# An antibody Fv against the helical face of a bacterial coiled coil protein

## The covered surface

The binder, an antibody Fv, covers a largely helical surface of a bacterial coiled coil domain-containing protein. One stretch of this surface mixes polar and charged side chains with leucines. Beyond a short loop, a second stretch presents mostly nonpolar residues.

Target sequence: MGKKEDYVEKLATQLKLFGTRLDELKMRTENEAQEHKTRLLREISDLNAKRLDAQLNLHRLKETSGEVWETLVTGMDKAWGEMKDALHEVGEKFRQPR

Starting design: VH: QVQLQQSRAELARPGASVKMSCKASGYTFTVAFIQWVKQRPGQALEWIGYIILGAGYTKNNQKFKDKATLTADKSSSTAYMQLSSLTSDDSAVYYCARTQRGLAYWGQGTTLTVSS VL: DIVLTQSPAILSVTPGDSVSLSCRASQSVGSFLHWYQQRSHESPRLLITYAYNLVSGIPSRFSGNGSGTDFTLNINSVETEDFGMYFCQQVYGDTLTFGGGTKLEIK

Predicted structure:
Amino acid sequence: MGKKEDYVEKLATQLKLFGTRLDELKMRTENEAQEHKTRLLREISDLNAKRLDAQLNLHRLKETSGEVWETLVTGMDKAWGEMKDALHEVGEKFRQPR
Amino acid sequence: QVQLQQSRAELARPGASVKMSCKASGYTFTVAFIQWVKQRPGQALEWIGYIILGAGYTKNNQKFKDKATLTADKSSSTAYMQLSSLTSDDSAVYYCARTQRGLAYWGQGTTLTVSS
Amino acid sequence: DIVLTQSPAILSVTPGDSVSLSCRASQSVGSFLHWYQQRSHESPRLLITYAYNLVSGIPSRFSGNGSGTDFTLNINSVETEDFGMYFCQQVYGDTLTFGGGTKLEIK
């Protein structure tokens, strides 16, 4: 498996796990007061949209090579880092962390 | 906050070329897809193509491959679309839109009128 | 190209009615489908991303569902500002095609 294919497979797996974590957080919102639940669900929805954006961008990356591929990977890595930080921050907002 | 500002309306003769612009502001990462969309009066939206601002990579609808040329200036965060060999069928409103959770950010549109 | 077929082409309703707009793809697009509203003389406005994610600032009377090839936009209790054109767009394929639109008009 080539270097590009390895990157794509690894990030696709990470995005799947990210989605699983969002589902877990969504279930945990049932333990929150309604106003807090509403705010958390909004943040989880925003993160899910970011995850789906990343999946789409990863799908597009497969079409590119050379300098374009390198530029897109750099942008994708930065976006992924920001997504991980945001997921952590949302997780910190729960009153009964697991 | 992302905003897209499009260049002013254009009036052109058949056979000419025009180049319209879409300046992006407030975007938060280097991978930005700017999409271009055509709409003739009373008709549906028609996808022209996109450009990735950070990389200059383009993807065009095959229908527009000889009509529309997409370019960008990364330093000014501006995408451009050049329409060539104009005919009356090119008279339309042209939108640019940025991909972030769909096309959440649309420019105001640039109206092109092609008349003899 | 992935063809999106929207139905009905025109939907005439009275304010307060609840309606469903259909978008059918010629092949699976997963959840990679967006819904837009366009009022007369305005730029399109994003309502729903990825089949079902309501965009911030869009009223909760709007909702979306579906995956694969069959998608629905629902409007519960239509308000007068909801009249206009509605478009779906798939973003999975190589060409990011739009449907032909559904015109929501007052009966």

All structures and changes in binding described here are computed, and none is measured. Numbering is sequential along each chain and follows no antibody scheme. Binder residues are labelled heavy or light, and residues without a chain label belong to the target.

At the start, the light chain lies along the target from Arg42 to Arg60. The heavy chain meets Asp53, Asn57 and Arg60 and continues past Glu63 and Thr64 to Gly75. Each variant is made from the best design so far and compared with it.

## Around target Asn57, Arg60 and Leu72

Heavy V31I replaces a CDR-H1 valine that rests against Leu72 and Gly75. Predicted binding of the target improves after this edit, which is carried forward. The isoleucine meets the same residues, while a backbone hydrogen bond from heavy Arg101 to Asp53 disappears. The extra carbon probably fills the space over this nonpolar patch more fully, since glycine leaves the helix surface open.

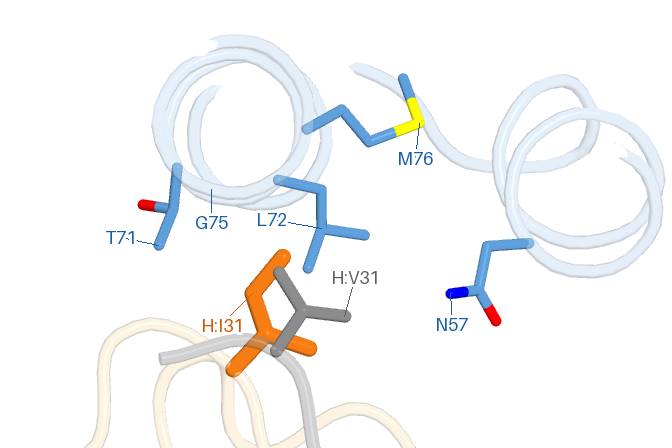
Heavy V31I beside target Leu72, Gly75 and Met76, with the old side chain in gray, the new one in orange and target residues in blue. Each close-up shows one of several predicted models, with close polar atoms joined by dashes; the text goes by what most predictions agree on, which may be fewer bonds.

Heavy F33Y alters a CDR-H1 phenylalanine that, in the best design so far, only grazes Asn57, Arg60 and Leu61. The variant is predicted to gain affinity and becomes the best design so far. The tyrosine lies against Asn57 and hydrogen-bonds to it. The added hydroxyl apparently gives this amide a polar partner that phenylalanine cannot supply.

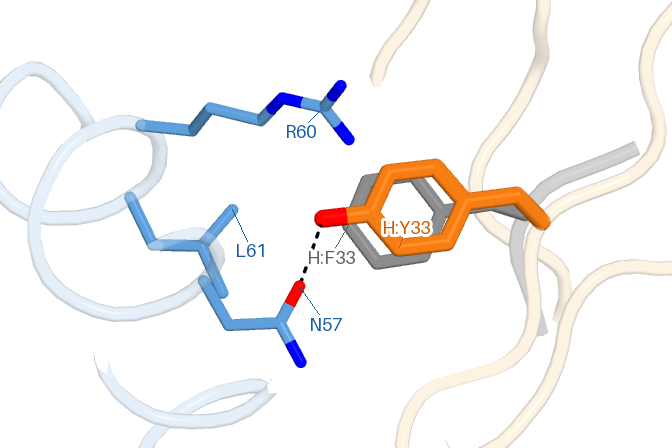
Heavy F33Y with target Asn57, Arg60 and Leu61.

Light L96Y replaces a CDR-L3 leucine in marginal contact with Arg60. For predicted binding, the edit is harmful, and the leucine stays. The tyrosine hydrogen-bonds to Arg60, and heavy Arg101 gains contact with Lys50. However, heavy Tyr33 leaves Asn57, and heavy Arg101 loses a salt bridge to Glu82. The larger ring may disturb the neighbouring heavy chain loops at a cost that its own bond does not repay.

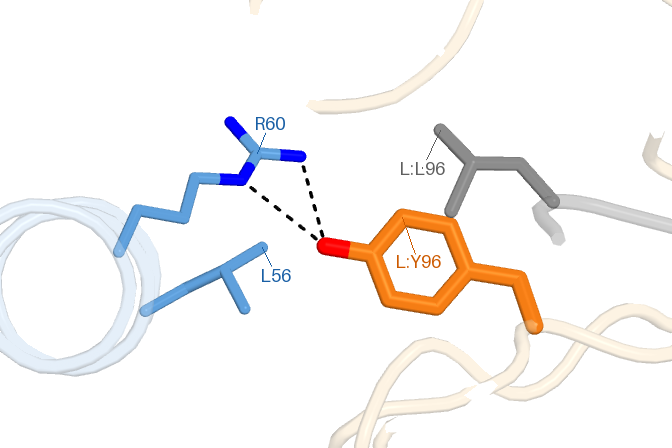
Light L96Y with target Leu56 and Arg60.

Light F32Y/L96F changes the same leucine together with a CDR-L1 phenylalanine that covers Leu52 and Leu56. Modelled binding deteriorates, and neither edit is kept. Light Phe96 packs against Arg60, but light Tyr32 retains only Leu52. Heavy Arg101 trades Glu82 for Ala49 and Asp53, and heavy Tyr33 no longer packs against Asn57. The two edits cannot be separated, although the result is consistent with a poor fit for rings at light 96.

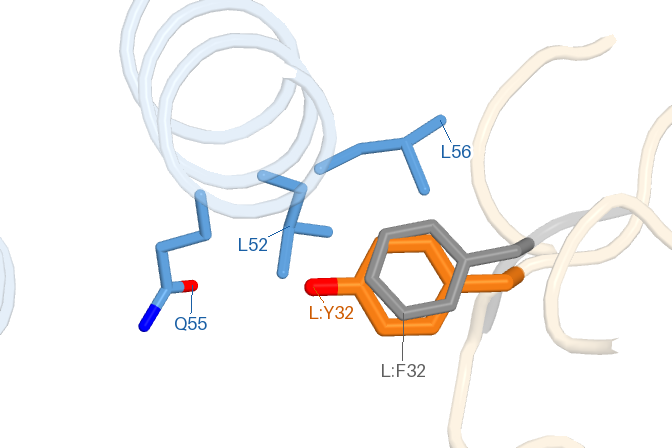
Light F32Y with target Leu52, Gln55 and Leu56.

Heavy I52L exchanges a CDR-H2 isoleucine resting on Leu72 for its isomer. The variant is expected to lose affinity and is set aside. The leucine still reaches Leu72, but heavy Ala55 moves from Leu72 to Val68, and heavy Tyr33 loses its hold on Asn57. Since the two side chains are similar in size and hydrophobicity, the position of the branch probably matters.

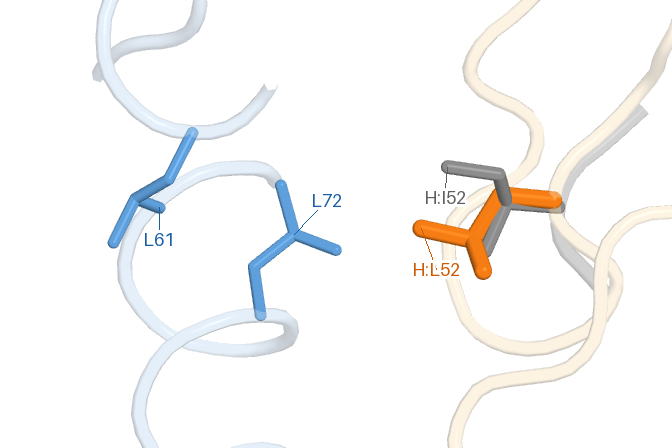
Heavy I52L with target Leu61 and Leu72.

Heavy I31Y revisits the CDR-H1 isoleucine, which now sits against Gly75 and Met76. The edit is computed to be very harmful to binding, so isoleucine remains. The tyrosine keeps only Gly75, and heavy Tyr33 again parts from Asn57. This site seems to have room for the step from valine to isoleucine, but not for a long, rigid ring.

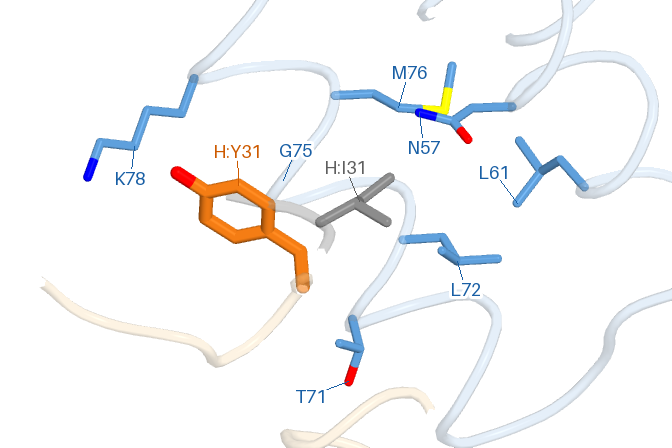
Heavy I31Y among target Asn57, Leu72, Gly75 and Met76.

## Light CDR2 and the far side of the heavy chain footprint

Light Y50A removes a CDR-L2 ring that spans Ala49, Leu52 and Asp53 and hydrogen-bonds to Asp53. Predicted binding deteriorates sharply, and the tyrosine is retained. Alanine touches only Leu52. Its neighbours change partners: light Phe32 leaves Leu52 for Gln55, light Tyr52 loses its bond to Asn48, and light Asn53 bonds to Asn48 instead of Ser45. Tyrosine probably suits this mixed surface because it covers nonpolar atoms while pairing with the carboxylate.

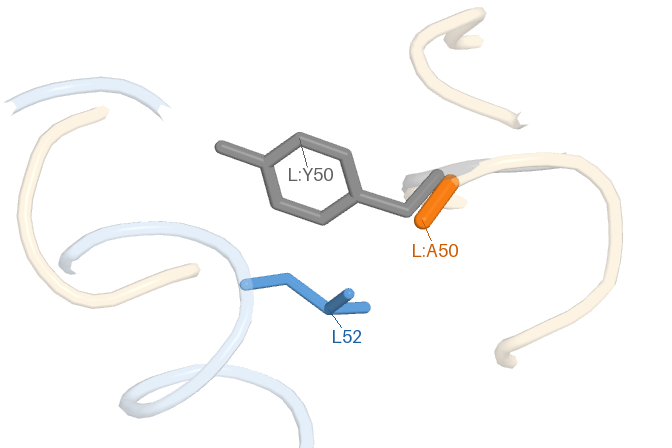
Light Y50A near target Leu52, with the earlier binder superimposed on the new pose.

Heavy Y57I/light Y52W replaces a CDR-H2 tyrosine lying on Thr64 and Val68 and a CDR-L2 tyrosine hydrogen-bonded to Asn48. The variant loses much of its predicted affinity and is dropped. Heavy Ile57 only brushes Val68, while light Trp52 packs against Ser45 and Asn48 without the bond. Heavy Ile31 also leaves Gly75, and heavy Tyr33 leaves Asn57. Reduced coverage at one site, the missing bond at the other, or both could be responsible.

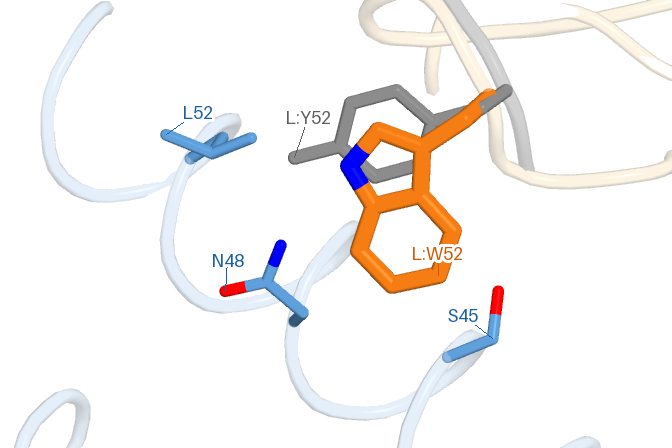
Light Y52W with target Ser45, Asn48 and Leu52.

Heavy T30N changes a CDR-H1 threonine that lightly touches Gly75 and Glu82. In the prediction the edit is strongly harmful, and it is not kept. Asparagine finds no lasting partner, the binder shifts on the target, and heavy Tyr33 stops packing against Asn57. The loss is large for so faint a contact, which suggests that the branched threonine helps to position the loop.

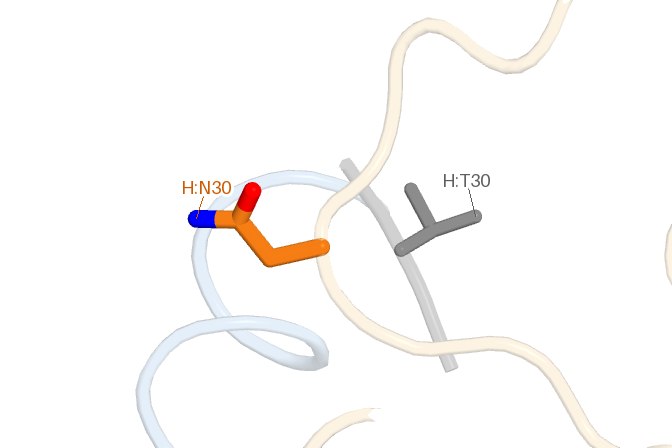
Heavy T30N, with the earlier binder superimposed on the new pose and no target residue near enough to draw.

Heavy Y27H/Y57I combines a change at a CDR-H1 tyrosine that has no stable target contact with the same replacement of the ring over Thr64 and Val68. Computed binding deteriorates markedly, and both tyrosines stay. Heavy His27 remains off the target, and heavy Ile57 reaches only Thr64. Heavy Tyr33 loses its bond to Asn57, although light Tyr50 gains one to the backbone of Asp53. Both variants containing heavy Y57I fare badly, which casts suspicion on that edit, but neither isolates it.

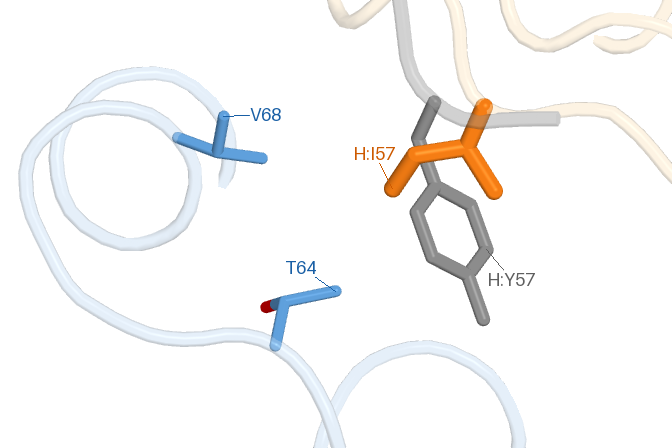
Heavy Y57I with target Thr64 and Val68.

Light N53T/V55I alters a CDR-L2 asparagine that hydrogen-bonds to Ser45 and touches Ala49, along with a valine that skims Arg42. The variant gains predicted affinity, and both edits are carried forward. The threonine bonds to the side chain and backbone of Ser45 and packs against Ser45 and Ala49. Light Ile55 makes no lasting contact, while heavy Arg101 settles against Lys50 and Asp53. A short side chain with a hydroxyl and a methyl plausibly fits these small target residues, though an indirect contribution from the isoleucine cannot be excluded.

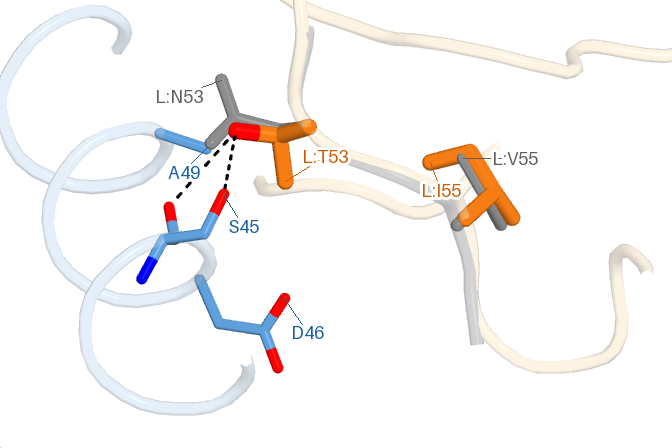
Light N53T/V55I with target Ser45, Asp46 and Ala49.

## Heavy CDR2 and CDR3 and the adjoining light chain loops

Heavy G102A adds a methyl at a CDR-H3 glycine that has no regular contact with the target. For modelled binding the edit is harmful, and the glycine stays. Alanine makes no stable contact either. Heavy Tyr50 gains packing against Arg60, but heavy Arg101 withdraws from Lys50 and Asp53. Glycine may permit a backbone shape that presents the neighbouring arginine to the helix.

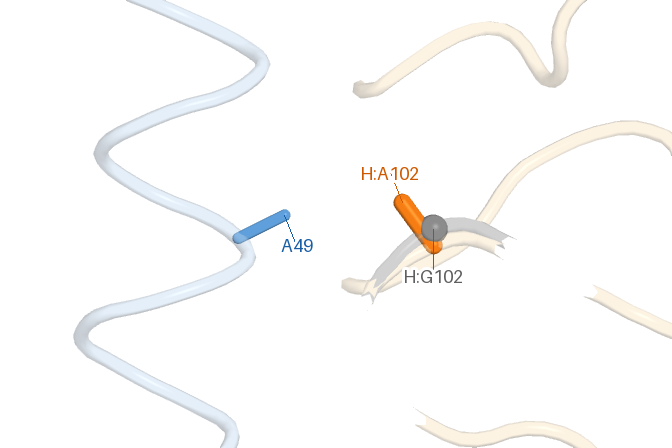
Heavy G102A near target Ala49.

Heavy L53P replaces a CDR-H2 leucine that also lacks a steady target partner. Predicted binding deteriorates severely, and the edit is discarded. Proline likewise stays off the target, heavy Ala55 gains Val68, and the bond from heavy Tyr33 to Asn57 is lost. Proline restricts the backbone and removes its amide hydrogen, so it may distort the loop next to heavy Ile52.

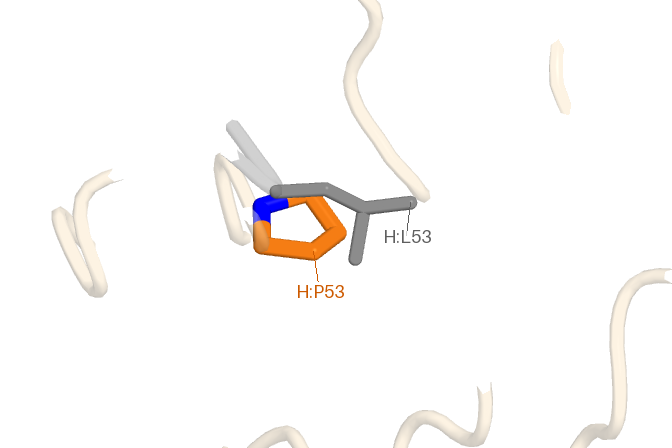
Heavy L53P, with no target residue near enough to draw.

Heavy Y50N shortens a CDR-H2 side chain that only just reaches Arg60. The variant is predicted to lose a great deal of affinity and is not adopted. It cannot be placed reliably on the target, so no new contacts can be assigned. The faint original contact does not explain the loss, and the ring may instead support the surrounding loops.

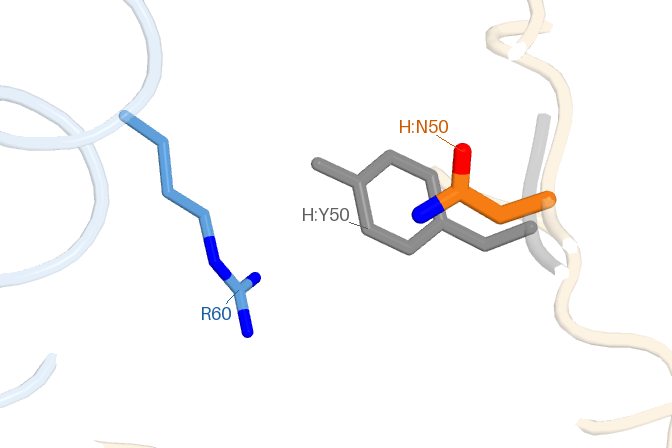
Heavy Y50N near target Arg60, with the variant superimposed on the pose of the earlier design.

Heavy G102A/light L96Y changes both the CDR-H3 glycine, which is clear of the target, and the CDR-L3 leucine at the edge of Arg60. The pair is computed to be harmful to binding and is left out. Heavy Ala102 stays off the target. Light Tyr96 and heavy Tyr50 hydrogen-bond to Arg60, but light Phe32 and light Val91 lose Leu56. Each edit is also unfavorable alone, and the bonds to the exposed arginine apparently do not make up for the lost nonpolar packing.

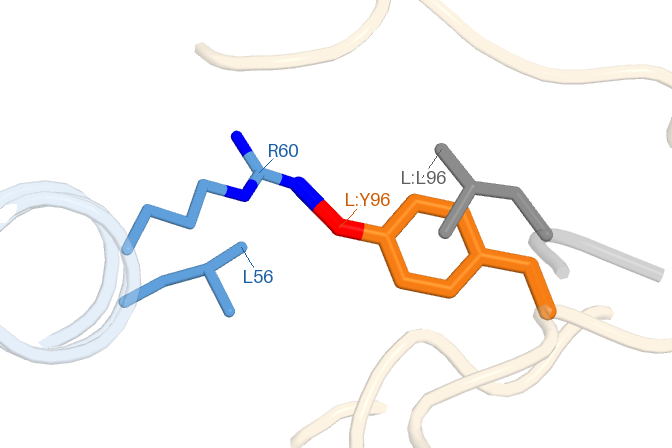
Light L96Y, in the variant that also carries heavy G102A, with target Leu56 and Arg60.

Heavy T99H/light S31E replaces a CDR-H3 threonine without a stable target contact and a CDR-L1 serine that brushes Leu52. Expected binding remains comparable, and the best design so far is unchanged. The histidine stays off the target, whereas the glutamate hydrogen-bonds to Asn48 and lies against Leu52. Heavy Arg101 loses contact with Asp53. The edits may each matter little, or their effects may cancel.

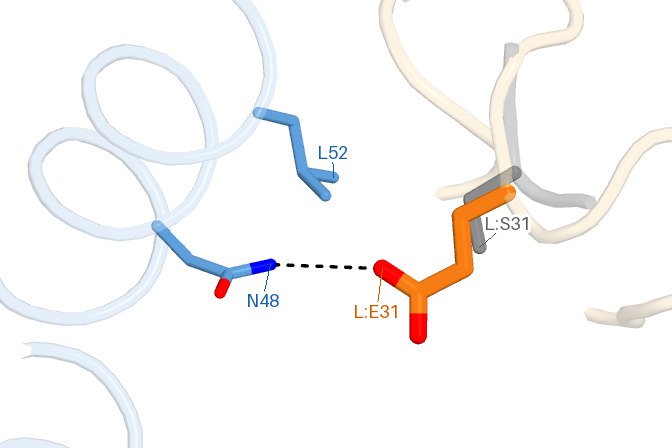
Light S31E with target Asn48 and Leu52.

Heavy L53P/G102A combines edits at the CDR-H2 leucine and CDR-H3 glycine, neither of which holds the target directly. The variant shows a large predicted loss of affinity and is not retained. The proline has no steady partner, and the alanine only grazes Asp46. Heavy Tyr33 separates from Asn57, and light Thr53 loses its bond to the Ser45 backbone. The proline causes a large loss alone and is probably the main cause here.

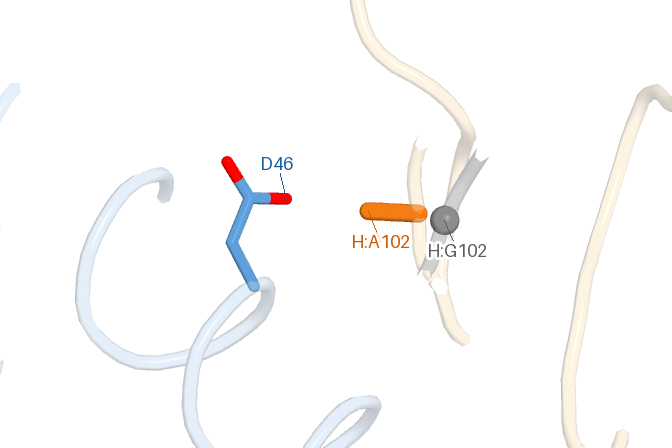
Heavy G102A, in the variant that also carries heavy L53P, near target Asp46.

Light F32E substitutes an acid for the CDR-L1 ring that covers Leu52 and Leu56. For predicted binding the edit is very harmful, and phenylalanine stays. The modelled placement of the variant is too uncertain to describe its contacts. The likely reason for the loss is that glutamate removes a hydrophobic cover and brings a charge against leucines, which cannot compensate for its loss of water.

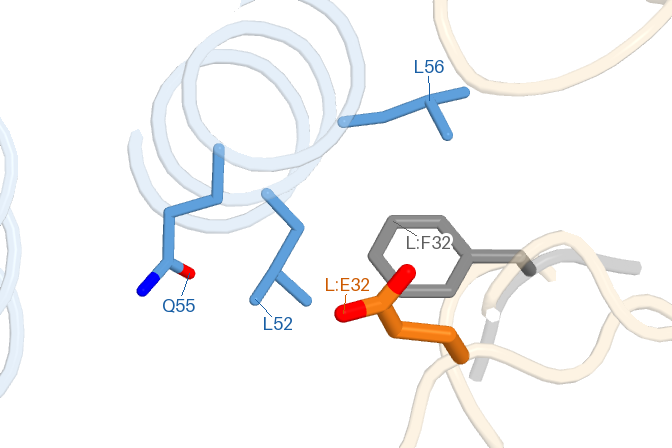
Light F32E with target Leu52, Gln55 and Leu56.

## The assembled interface

The best design overall carries heavy V31I/F33Y and light N53T/V55I. It is predicted to bind far better than the starting design, and its interface is modelled with confidence.

Final design: VH: QVQLQQSRAELARPGASVKMSCKASGYTFTIAYIQWVKQRPGQALEWIGYIILGAGYTKNNQKFKDKATLTADKSSSTAYMQLSSLTSDDSAVYYCARTQRGLAYWGQGTTLTVSS VL: DIVLTQSPAILSVTPGDSVSLSCRASQSVGSFLHWYQQRSHESPRLLITYAYTLISGIPSRFSGNGSGTDFTLNINSVETEDFGMYFCQQVYGDTLTFGGGTKLEIK

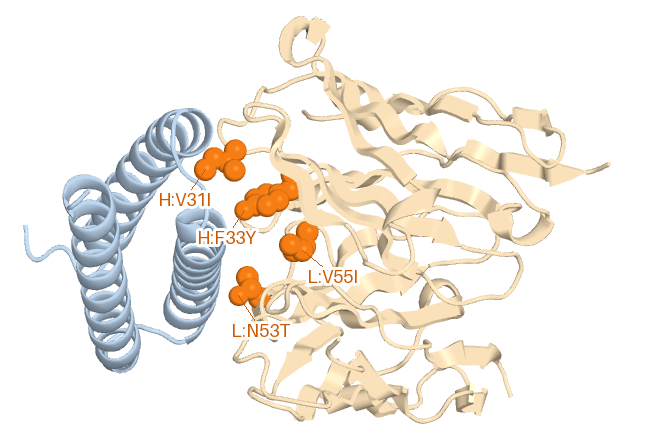
The whole final complex, with the target in pale blue, the binder in pale orange and side chains that differ from the start as orange spheres.

Over Leu72, Gly75 and Met76, the predictions favor branched aliphatic side chains, with isoleucine at heavy 31 and heavy 52. Threonine is preferred to asparagine at heavy 30, beside Gly75 and Lys78. Over Leu52 and Leu56, they favor a nonpolar cover from light Phe32 and light Val91.

The polar part of the surface appears to suit side chains that both pack and offer a hydroxyl: heavy Tyr33 at Asn57, light Tyr50 at Asp53 and, on the evidence of a paired edit, light Thr53 at Ser45. Light Tyr52 at Asn48 and heavy Tyr57 at Thr64 are reasonable to keep, although neither is tested alone.

The predictions disfavor tyrosine at heavy 31, rings at light 96, an acid at light 32 and small replacements for the tyrosine at position 50 of either chain. They also favor leaving heavy Leu53 and heavy Gly102 unchanged, despite their lack of direct contact. An added hydrogen bond to Arg60 does not bring a predicted gain in these variants, and many of the unfavorable edits loosen heavy Tyr33 from Asn57, so each new contact should be weighed against those it displaces.